Client: The target is a CheY-like chemotaxis protein from Arcicella, and the binder is a nanobody. Where do they meet?

Target: MKLNLLIVDDDKMVQTLHSIIAKKSGLTDSPINFADGQQAFDFIVNNHGDDAYLILLDINMPIMNGWELLEALQKQALKNQIYVVMVSSSIDQHDLDKASTYEQVISYVSKPLTKDILEGLKAQPQVKHFFEN

Starting nanobody: QVQLQESGGGLVQPGGSLRLSCAASGFINPFSGMNWVRQAPGEGREWVSSINVRNGNTYYADSVKGRFTIARDNVKNTLYLLMDSLKSDDTAVYYCARGGGFFSYNVGFFTSWGQGTQVTVSS

Modelled complex:
Amino acid sequence: MKLNLLIVDDDKMVQTLHSIIAKKSGLTDSPINFADGQQAFDFIVNNHGDDAYLILLDINMPIMNGWELLEALQKQALKNQIYVVMVSSSIDQHDLDKASTYEQVISYVSKPLTKDILEGLKAQPQVKHFFEN
Amino acid sequence: QVQLQESGGGLVQPGGSLRLSCAASGFINPFSGMNWVRQAPGEGREWVSSINVRNGNTYYADSVKGRFTIARDNVKNTLYLLMDSLKSDDTAVYYCARGGGFFSYNVGFFTSWGQGTQVTVSS
Repeated sequence: MKLNLLIVDDDKMVQTLHSIIAKKSGLTDSPINFADGQQAFDFIVNNHGDDAYLILLDINMPIMNGWELLEALQKQALKNQIYVVMVSSSIDQHDLDKASTYEQVISYVSKPLTKDILEGLKAQPQVKHFFEN
Repeated sequence: QVQLQESGGGLVQPGGSLRLSCAASGFINPFSGMNWVRQAPGEGREWVSSINVRNGNTYYADSVKGRFTIARDNVKNTLYLLMDSLKSDDTAVYYCARGGGFFSYNVGFFTSWGQGTQVTVSS
């Protein structure tokens, strides 16, 4: 079972920064970037097998926003393990509470992400077994 | 920003009990949990206990398991540590702490800290 790191954010600078620190943190050698939720959705549903996905998900994006992607993934009833980290430039209680209702969401953090945040995510019970060895 | 204020520390005899409180204000990130950390004189900071805000699950360091109880009051937004069967080794400053958007037992990932409350167990 392979863990794929997806960076879903329409800001190219954020994509680049998060790709760099994901590599430095040892999350992945090959993060996959998408500028909108629809591209990420199509990638996941067309990539058959037992792959797992860790998604760094921006909320505000064109075409399909972060909330719409979460809803679409839930409706698909995929057998793949999907873990979502919500990433936002601003945090408010309404968004935090909403995110906590999605079982696939394991974290909610402000951007830009730091190396320490990503290393902390590797230790989360849901995903730490992908990083042991 | 979340602000954290501890209270309830004091001097107690071995075998005694104390209840610590931590008042939290500001944003409540359900993903980061709420934590107790202690620092004994001359030592590093030691994780003591955590509660997961989303599901209410509780976690304890081996050194306090069975003696300490963490609890949260949703209405008052207050974290508690009920400490029973106290030993001299429990003497420390106790801190309430929160992480930066994920649940962790690792003190290095905690980003918000209270001022601390002193617990002294007389020898």

Consultant: The site spans the target helix carrying Q93, L96 and S100, the strand from S107 to V109, the helix carrying I117, G120 and L121, and the adjoining loops. Numbering is sequential along each chain, with no antibody scheme. All structures and outcomes here are computed predictions, unconfirmed by experiment.

At the start, the binder's CDR1 lies along the first of those helices and the strand. Binder R54, in CDR2, hydrogen bonds to the target backbone between the two, while CDR3 reaches from the strand to the second helix.

Client: What does G101N do in the binder's CDR3?

Consultant: It is predicted to be helpful, and this mutant becomes the working design. The glycine's backbone hydrogen bonds to target S107 and Y108. Asparagine keeps the S107 bond, gives up the Y108 bond and rests against target V109. Binder F102 also gains contact with target S107, while binder N29 loses its hold on target L96 and Y108. The added packing along the strand may outweigh the lost interactions.

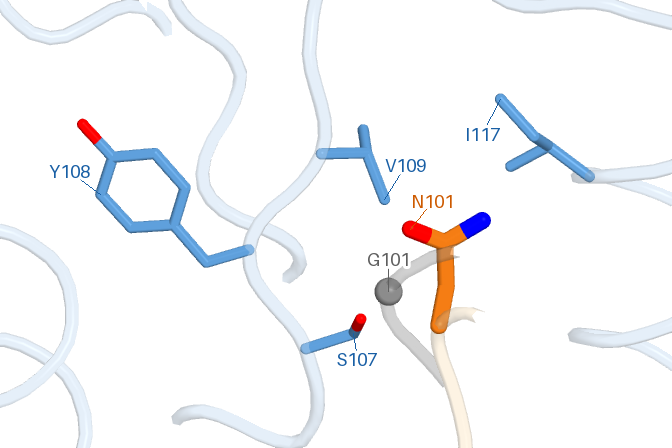
G101N beside target S107, Y108 and V109, with the old side chain in gray, the new one in orange and target residues in blue. Here and below, any dashes link polar atoms that lie close in one sampled model; only those that persist from model to model count as bonds in the text.

Client: How about R54Y+F102W, in CDR2 and CDR3?

Consultant: That pair is predicted to be very harmful, so the working design stays as it is. Binder R54 hydrogen bonds to the backbone of target S100, Y102 and V105, and binder F102 lies against target S107, G120, L121 and Q124. The mutant cannot be placed reliably, leaving no new contacts to read. Tyrosine may fail to replace arginine's bonds, or tryptophan may be too bulky, but the two effects cannot be separated.

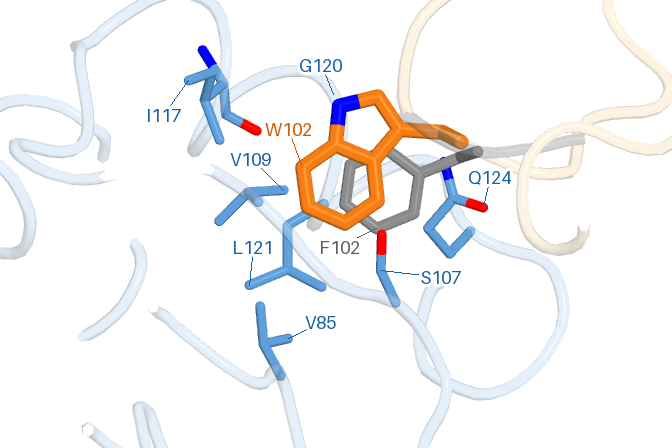
F102W with target S107, I117, G120, L121 and Q124.

Client: And R54D by itself?

Consultant: The prediction is that it is severely harmful, and it is dropped. No dependable binding arrangement emerges. Backbone carbonyl oxygens carry partial negative charge and suit a long, positive hydrogen bond donor such as arginine. Aspartate is short, negative and unable to donate, so it probably can neither reach nor satisfy this stretch of the target.

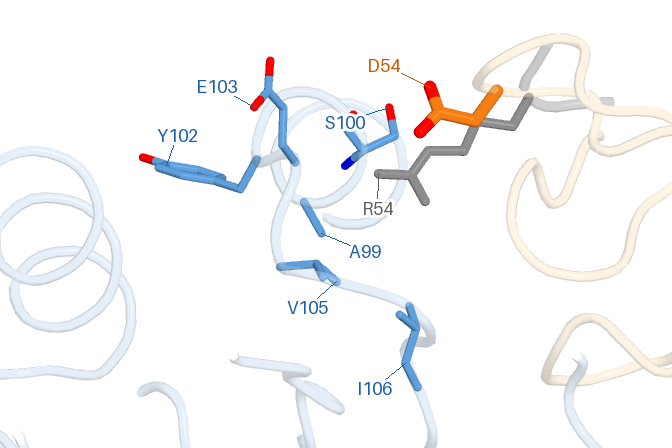
R54D with target S100, Y102, E103 and V105.

Client: What happens with N101L in CDR3?

Consultant: This mutation is predicted to be harmful, so asparagine stays. Leucine preserves the backbone bond to target S107 and the contact with V109, and it also reaches target I117. The contacts therefore don't explain the setback, though they show that extra hydrophobic contact need not improve a design.

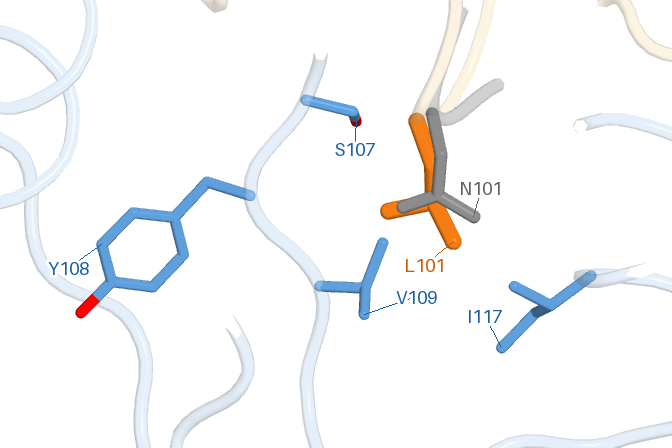
N101L with target S107, V109 and I117.

Client: What about F27Y+F102I, in CDR1 and CDR3?

Consultant: Together they are predicted to be helpful, and both enter the working design. Binder F27 touches target D92 and Q93, whereas tyrosine lies against Q93 and L96 and hydrogen bonds to D97. Its hydroxyl is a natural partner for that carboxylate. Binder I102 keeps the phenylalanine's contacts with target G120, L121 and Q124 but lets go of S107.

Elsewhere, binder N29 regains target L96, binder F103 meets target P125, and binder I28 loses its backbone bond to target Q93. The new tyrosine bond is an appealing explanation, but this mutant alone cannot divide the credit.

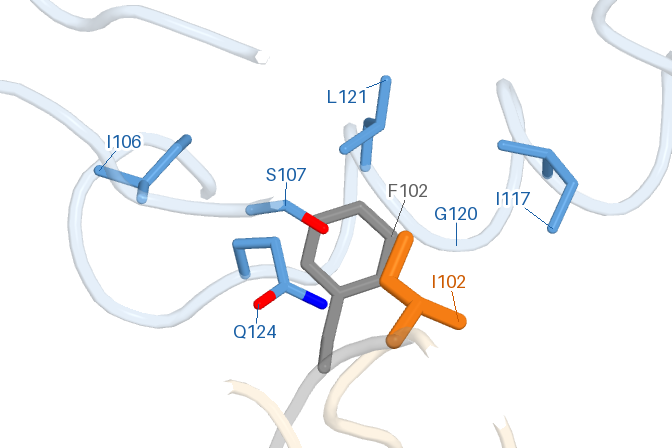
F102I with target S107, G120, L121 and Q124.

Client: How does F103L+Y105R fare, with both mutations in CDR3?

Consultant: It is predicted to be harmful, and neither is kept. Binder F103 sits against target P125 and bonds through its backbone to target Q124, while leucine only grazes that loop. Binder Y105 just brushes target P125, and its replacement, arginine, lands against target K128, bringing positive charges together.

Binder N101 gains packing and a hydrogen bond with target Y108, but binder Y27 and I102 lose target L96 and G120, respectively. Looser packing, charge repulsion or both could be responsible.

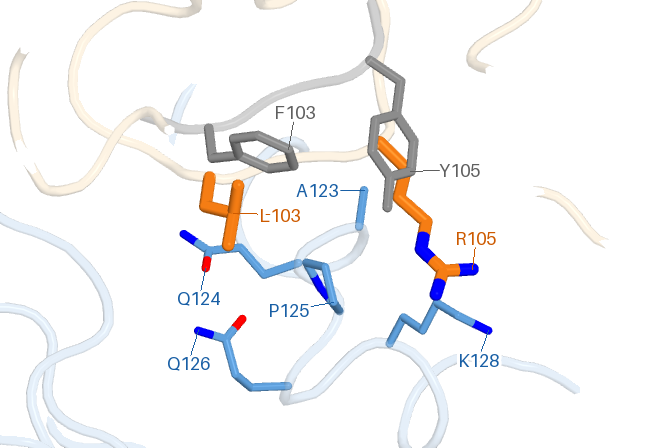
F103L+Y105R with target Q124, P125, Q126 and K128.

Client: What if Y27F puts the original residue back in CDR1?

Consultant: The reversal is predicted to be very harmful, so tyrosine remains. Removing only the hydroxyl removes the side chain's means of bonding to target D97, and the nanobody no longer has a trustworthy placement. That suggests the bond is an important anchor in this working design.

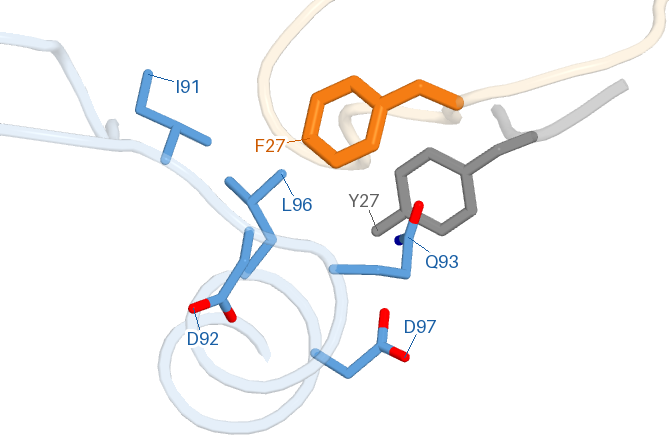
Y27F with target Q93, L96 and D97.

Client: What does F31N do in the same loop?

Consultant: It is predicted to be strongly harmful and is set aside. Binder F31 nestles between helix and strand, against target L96, A99, S100 and the run from V105 to Y108. The mutant's position on the target is uncertain, but a small polar amide is unlikely to fill the space that a broad hydrophobic ring occupies.

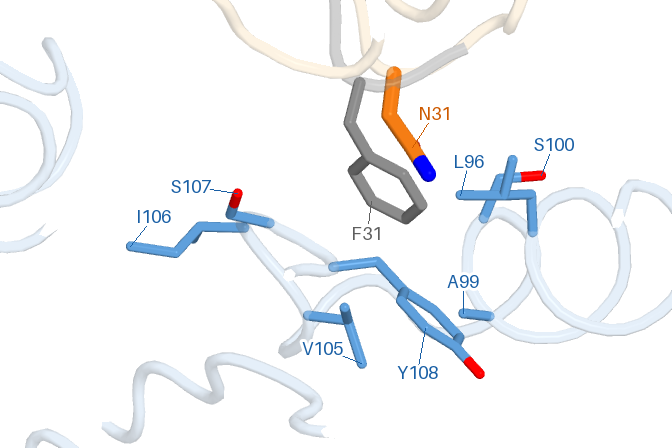
F31N, laid onto the earlier design's pose, with target L96, A99, V105 and Y108.

Client: And N29F+F31I, also in CDR1?

Consultant: This combination is predicted to be very harmful too, leaving the working design unchanged. Binder N29 normally touches target L96, which also borders the seat of binder F31. With no credible complex for the mutant, the cause is a matter of inference. Isoleucine is hydrophobic but lacks the ring's flat reach, and phenylalanine at binder position 29 may crowd the helix. Either could account for the result.

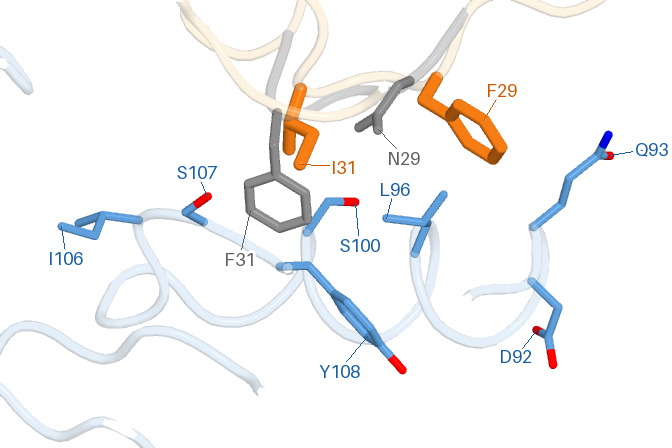
N29F+F31I, laid onto the earlier design's pose, with target Q93, L96, S100 and Y108.

Client: What comes of N29W+F103T, in CDR1 and CDR3?

Consultant: The pair is predicted to be severely harmful and is not carried forward. It puts a bulky ring where binder N29 meets target L96, and a small polar side chain where binder F103 covers target P125. Again the docking is too uncertain to interpret. Crowding on one side and lost packing on the other are both plausible.

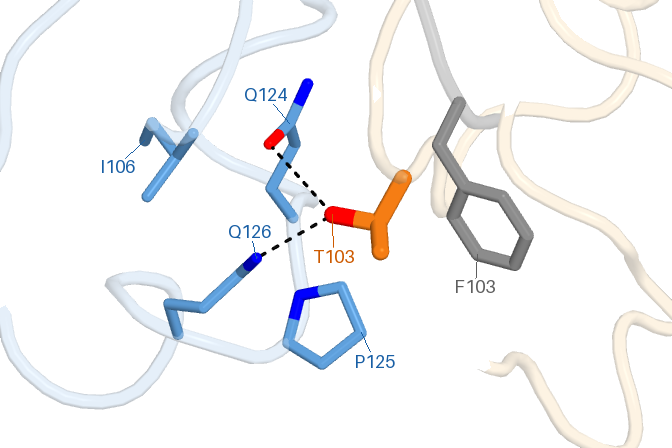
F103T with target Q124, P125 and Q126.

Client: How does R54K compare in CDR2?

Consultant: Lysine is predicted to be helpful and joins the working design. Like arginine, it rests on target S100 and hydrogen bonds to the backbone of target Y102 and V105, although the bond to S100 disappears. Taken with the aspartate and tyrosine mutants, this suggests the site suits a long, positive donor. The contacts don't reveal why lysine does better than arginine.

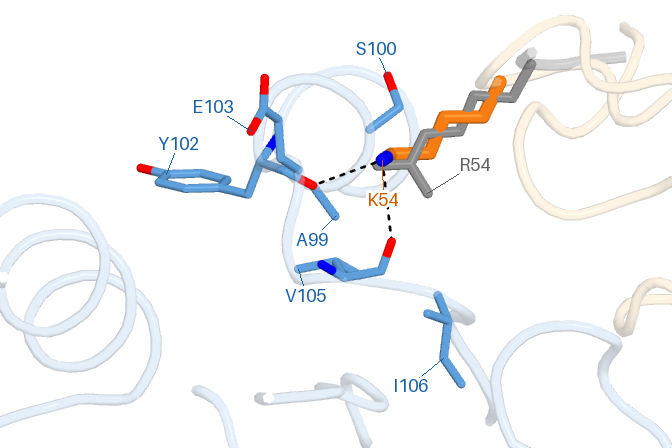
R54K with target S100, Y102 and V105.

Client: What about Y59W+Y105F, in CDR2 and CDR3?

Consultant: These are predicted to be harmful together, so both tyrosines stay. Binder W59 touches target P125 just as tyrosine does. Binder F105 settles against that proline, where Y105 only skims it and target K128. Binder N101 also recovers a backbone bond to target S107 that has lapsed in the working design. Nothing in these contacts clearly accounts for the decline, though both mutations remove a hydroxyl that could interact with water or nearby polar groups.

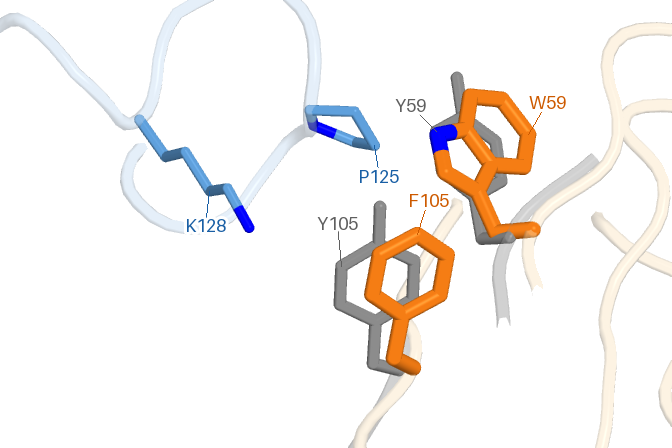
Y59W+Y105F with target P125 and K128.

Client: What is the effect of N52W+N57D in CDR2?

Consultant: It is predicted to be helpful, and the working design takes both. Neither asparagine has a consistent contact with the target. Binder W52 now reaches target I106 and Q126, while binder D57 still has no regular partner.

Around them, binder Y59 gains a hydrogen bond to target Q126, binder N101 regains its backbone bond to target S107, and binder F103 trades its bond to target Q124 for packing. The large ring plausibly covers surface that asparagine cannot reach, but a contribution from the aspartate cannot be excluded.

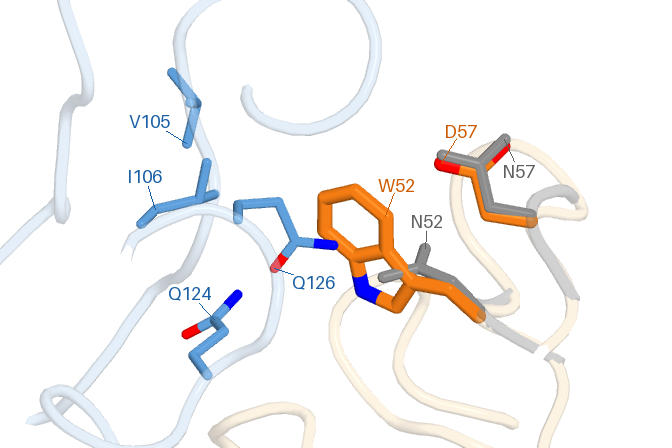
N52W+N57D with target I106, Q124 and Q126.

Client: What does Y27F do on this background?

Consultant: It is predicted to be harmful, though less so than before, and tyrosine is retained. This time the complex can be read. Phenylalanine still lies against target Q93 and L96, but the bond to target D97 is gone, and binder N29 slips away from L96. Both reversals thus point to the hydroxyl. The intervening CDR2 mutations may help hold the nanobody in place without it.

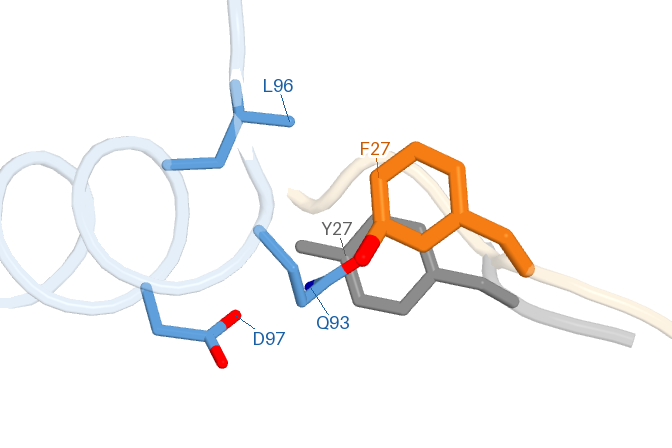
Y27F beside target Q93, L96 and D97.

Client: And G33F+I102Y, in CDR1 and CDR3?

Consultant: That mutant is predicted to be harmful and is not adopted. In the working design, binder I102 fits against target V109, I117, G120, L121 and Q124, a largely hydrophobic patch. Tyrosine keeps only G120. Binder F33 reaches target P125, where glycine has no lasting contact, but hydrogen bonds are lost between binder Y59 and target Q126 and between binder Y105 and target K128. The larger, more polar tyrosine may fit the patch poorly, or the added phenylalanine may displace its neighbors.

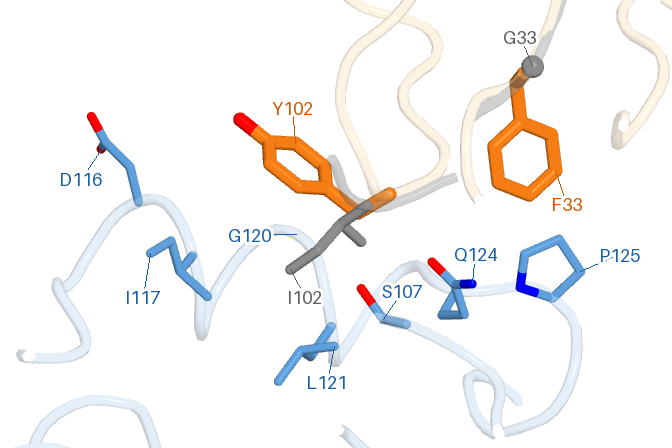
G33F+I102Y with target I117, G120, L121, Q124 and P125.

Client: Which design comes out best overall?

Consultant: The one carrying F27Y+N52W+R54K+N57D+G101N+F102I. It is predicted to be far better than the start, and its interface is modelled with confidence.

Final nanobody: QVQLQESGGGLVQPGGSLRLSCAASGYINPFSGMNWVRQAPGEGREWVSSIWVKNGDTYYADSVKGRFTIARDNVKNTLYLLMDSLKSDDTAVYYCARGGNIFSYNVGFFTSWGQGTQVTVSS

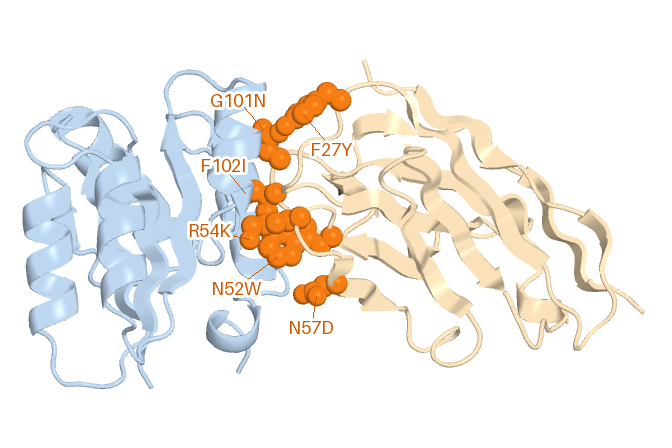
The whole final complex, with the target in pale blue, the binder in pale orange and the side chains that differ from the start as orange spheres.

Client: So what does this target want from a binder?

Consultant: In CDR1, the predictions favor tyrosine at binder position 27, bonding to target D97, and phenylalanine at 31, filling the space between helix and strand. In CDR2 they favor a long, positive donor at 54, preferably lysine, facing the backbone around target Y102. In CDR3, asparagine at 101 is preferred to glycine or leucine. Single mutations support each of these choices.

The evidence from paired mutations is less direct. It favors binder W52 against target I106 and Q126, the compact hydrophobic I102 against target I117 and L121, and binder Y59, F103 and Y105 around target P125, with the tyrosines bonding to target Q126 and K128.

The predictions argue against an acidic residue at binder position 54, a small polar one at 31, or losing the hydroxyl at 27. More tentatively, they discourage bulky rings at binder positions 29, 33 and 102, smaller side chains at 103, and a positive charge at 105 beside target K128.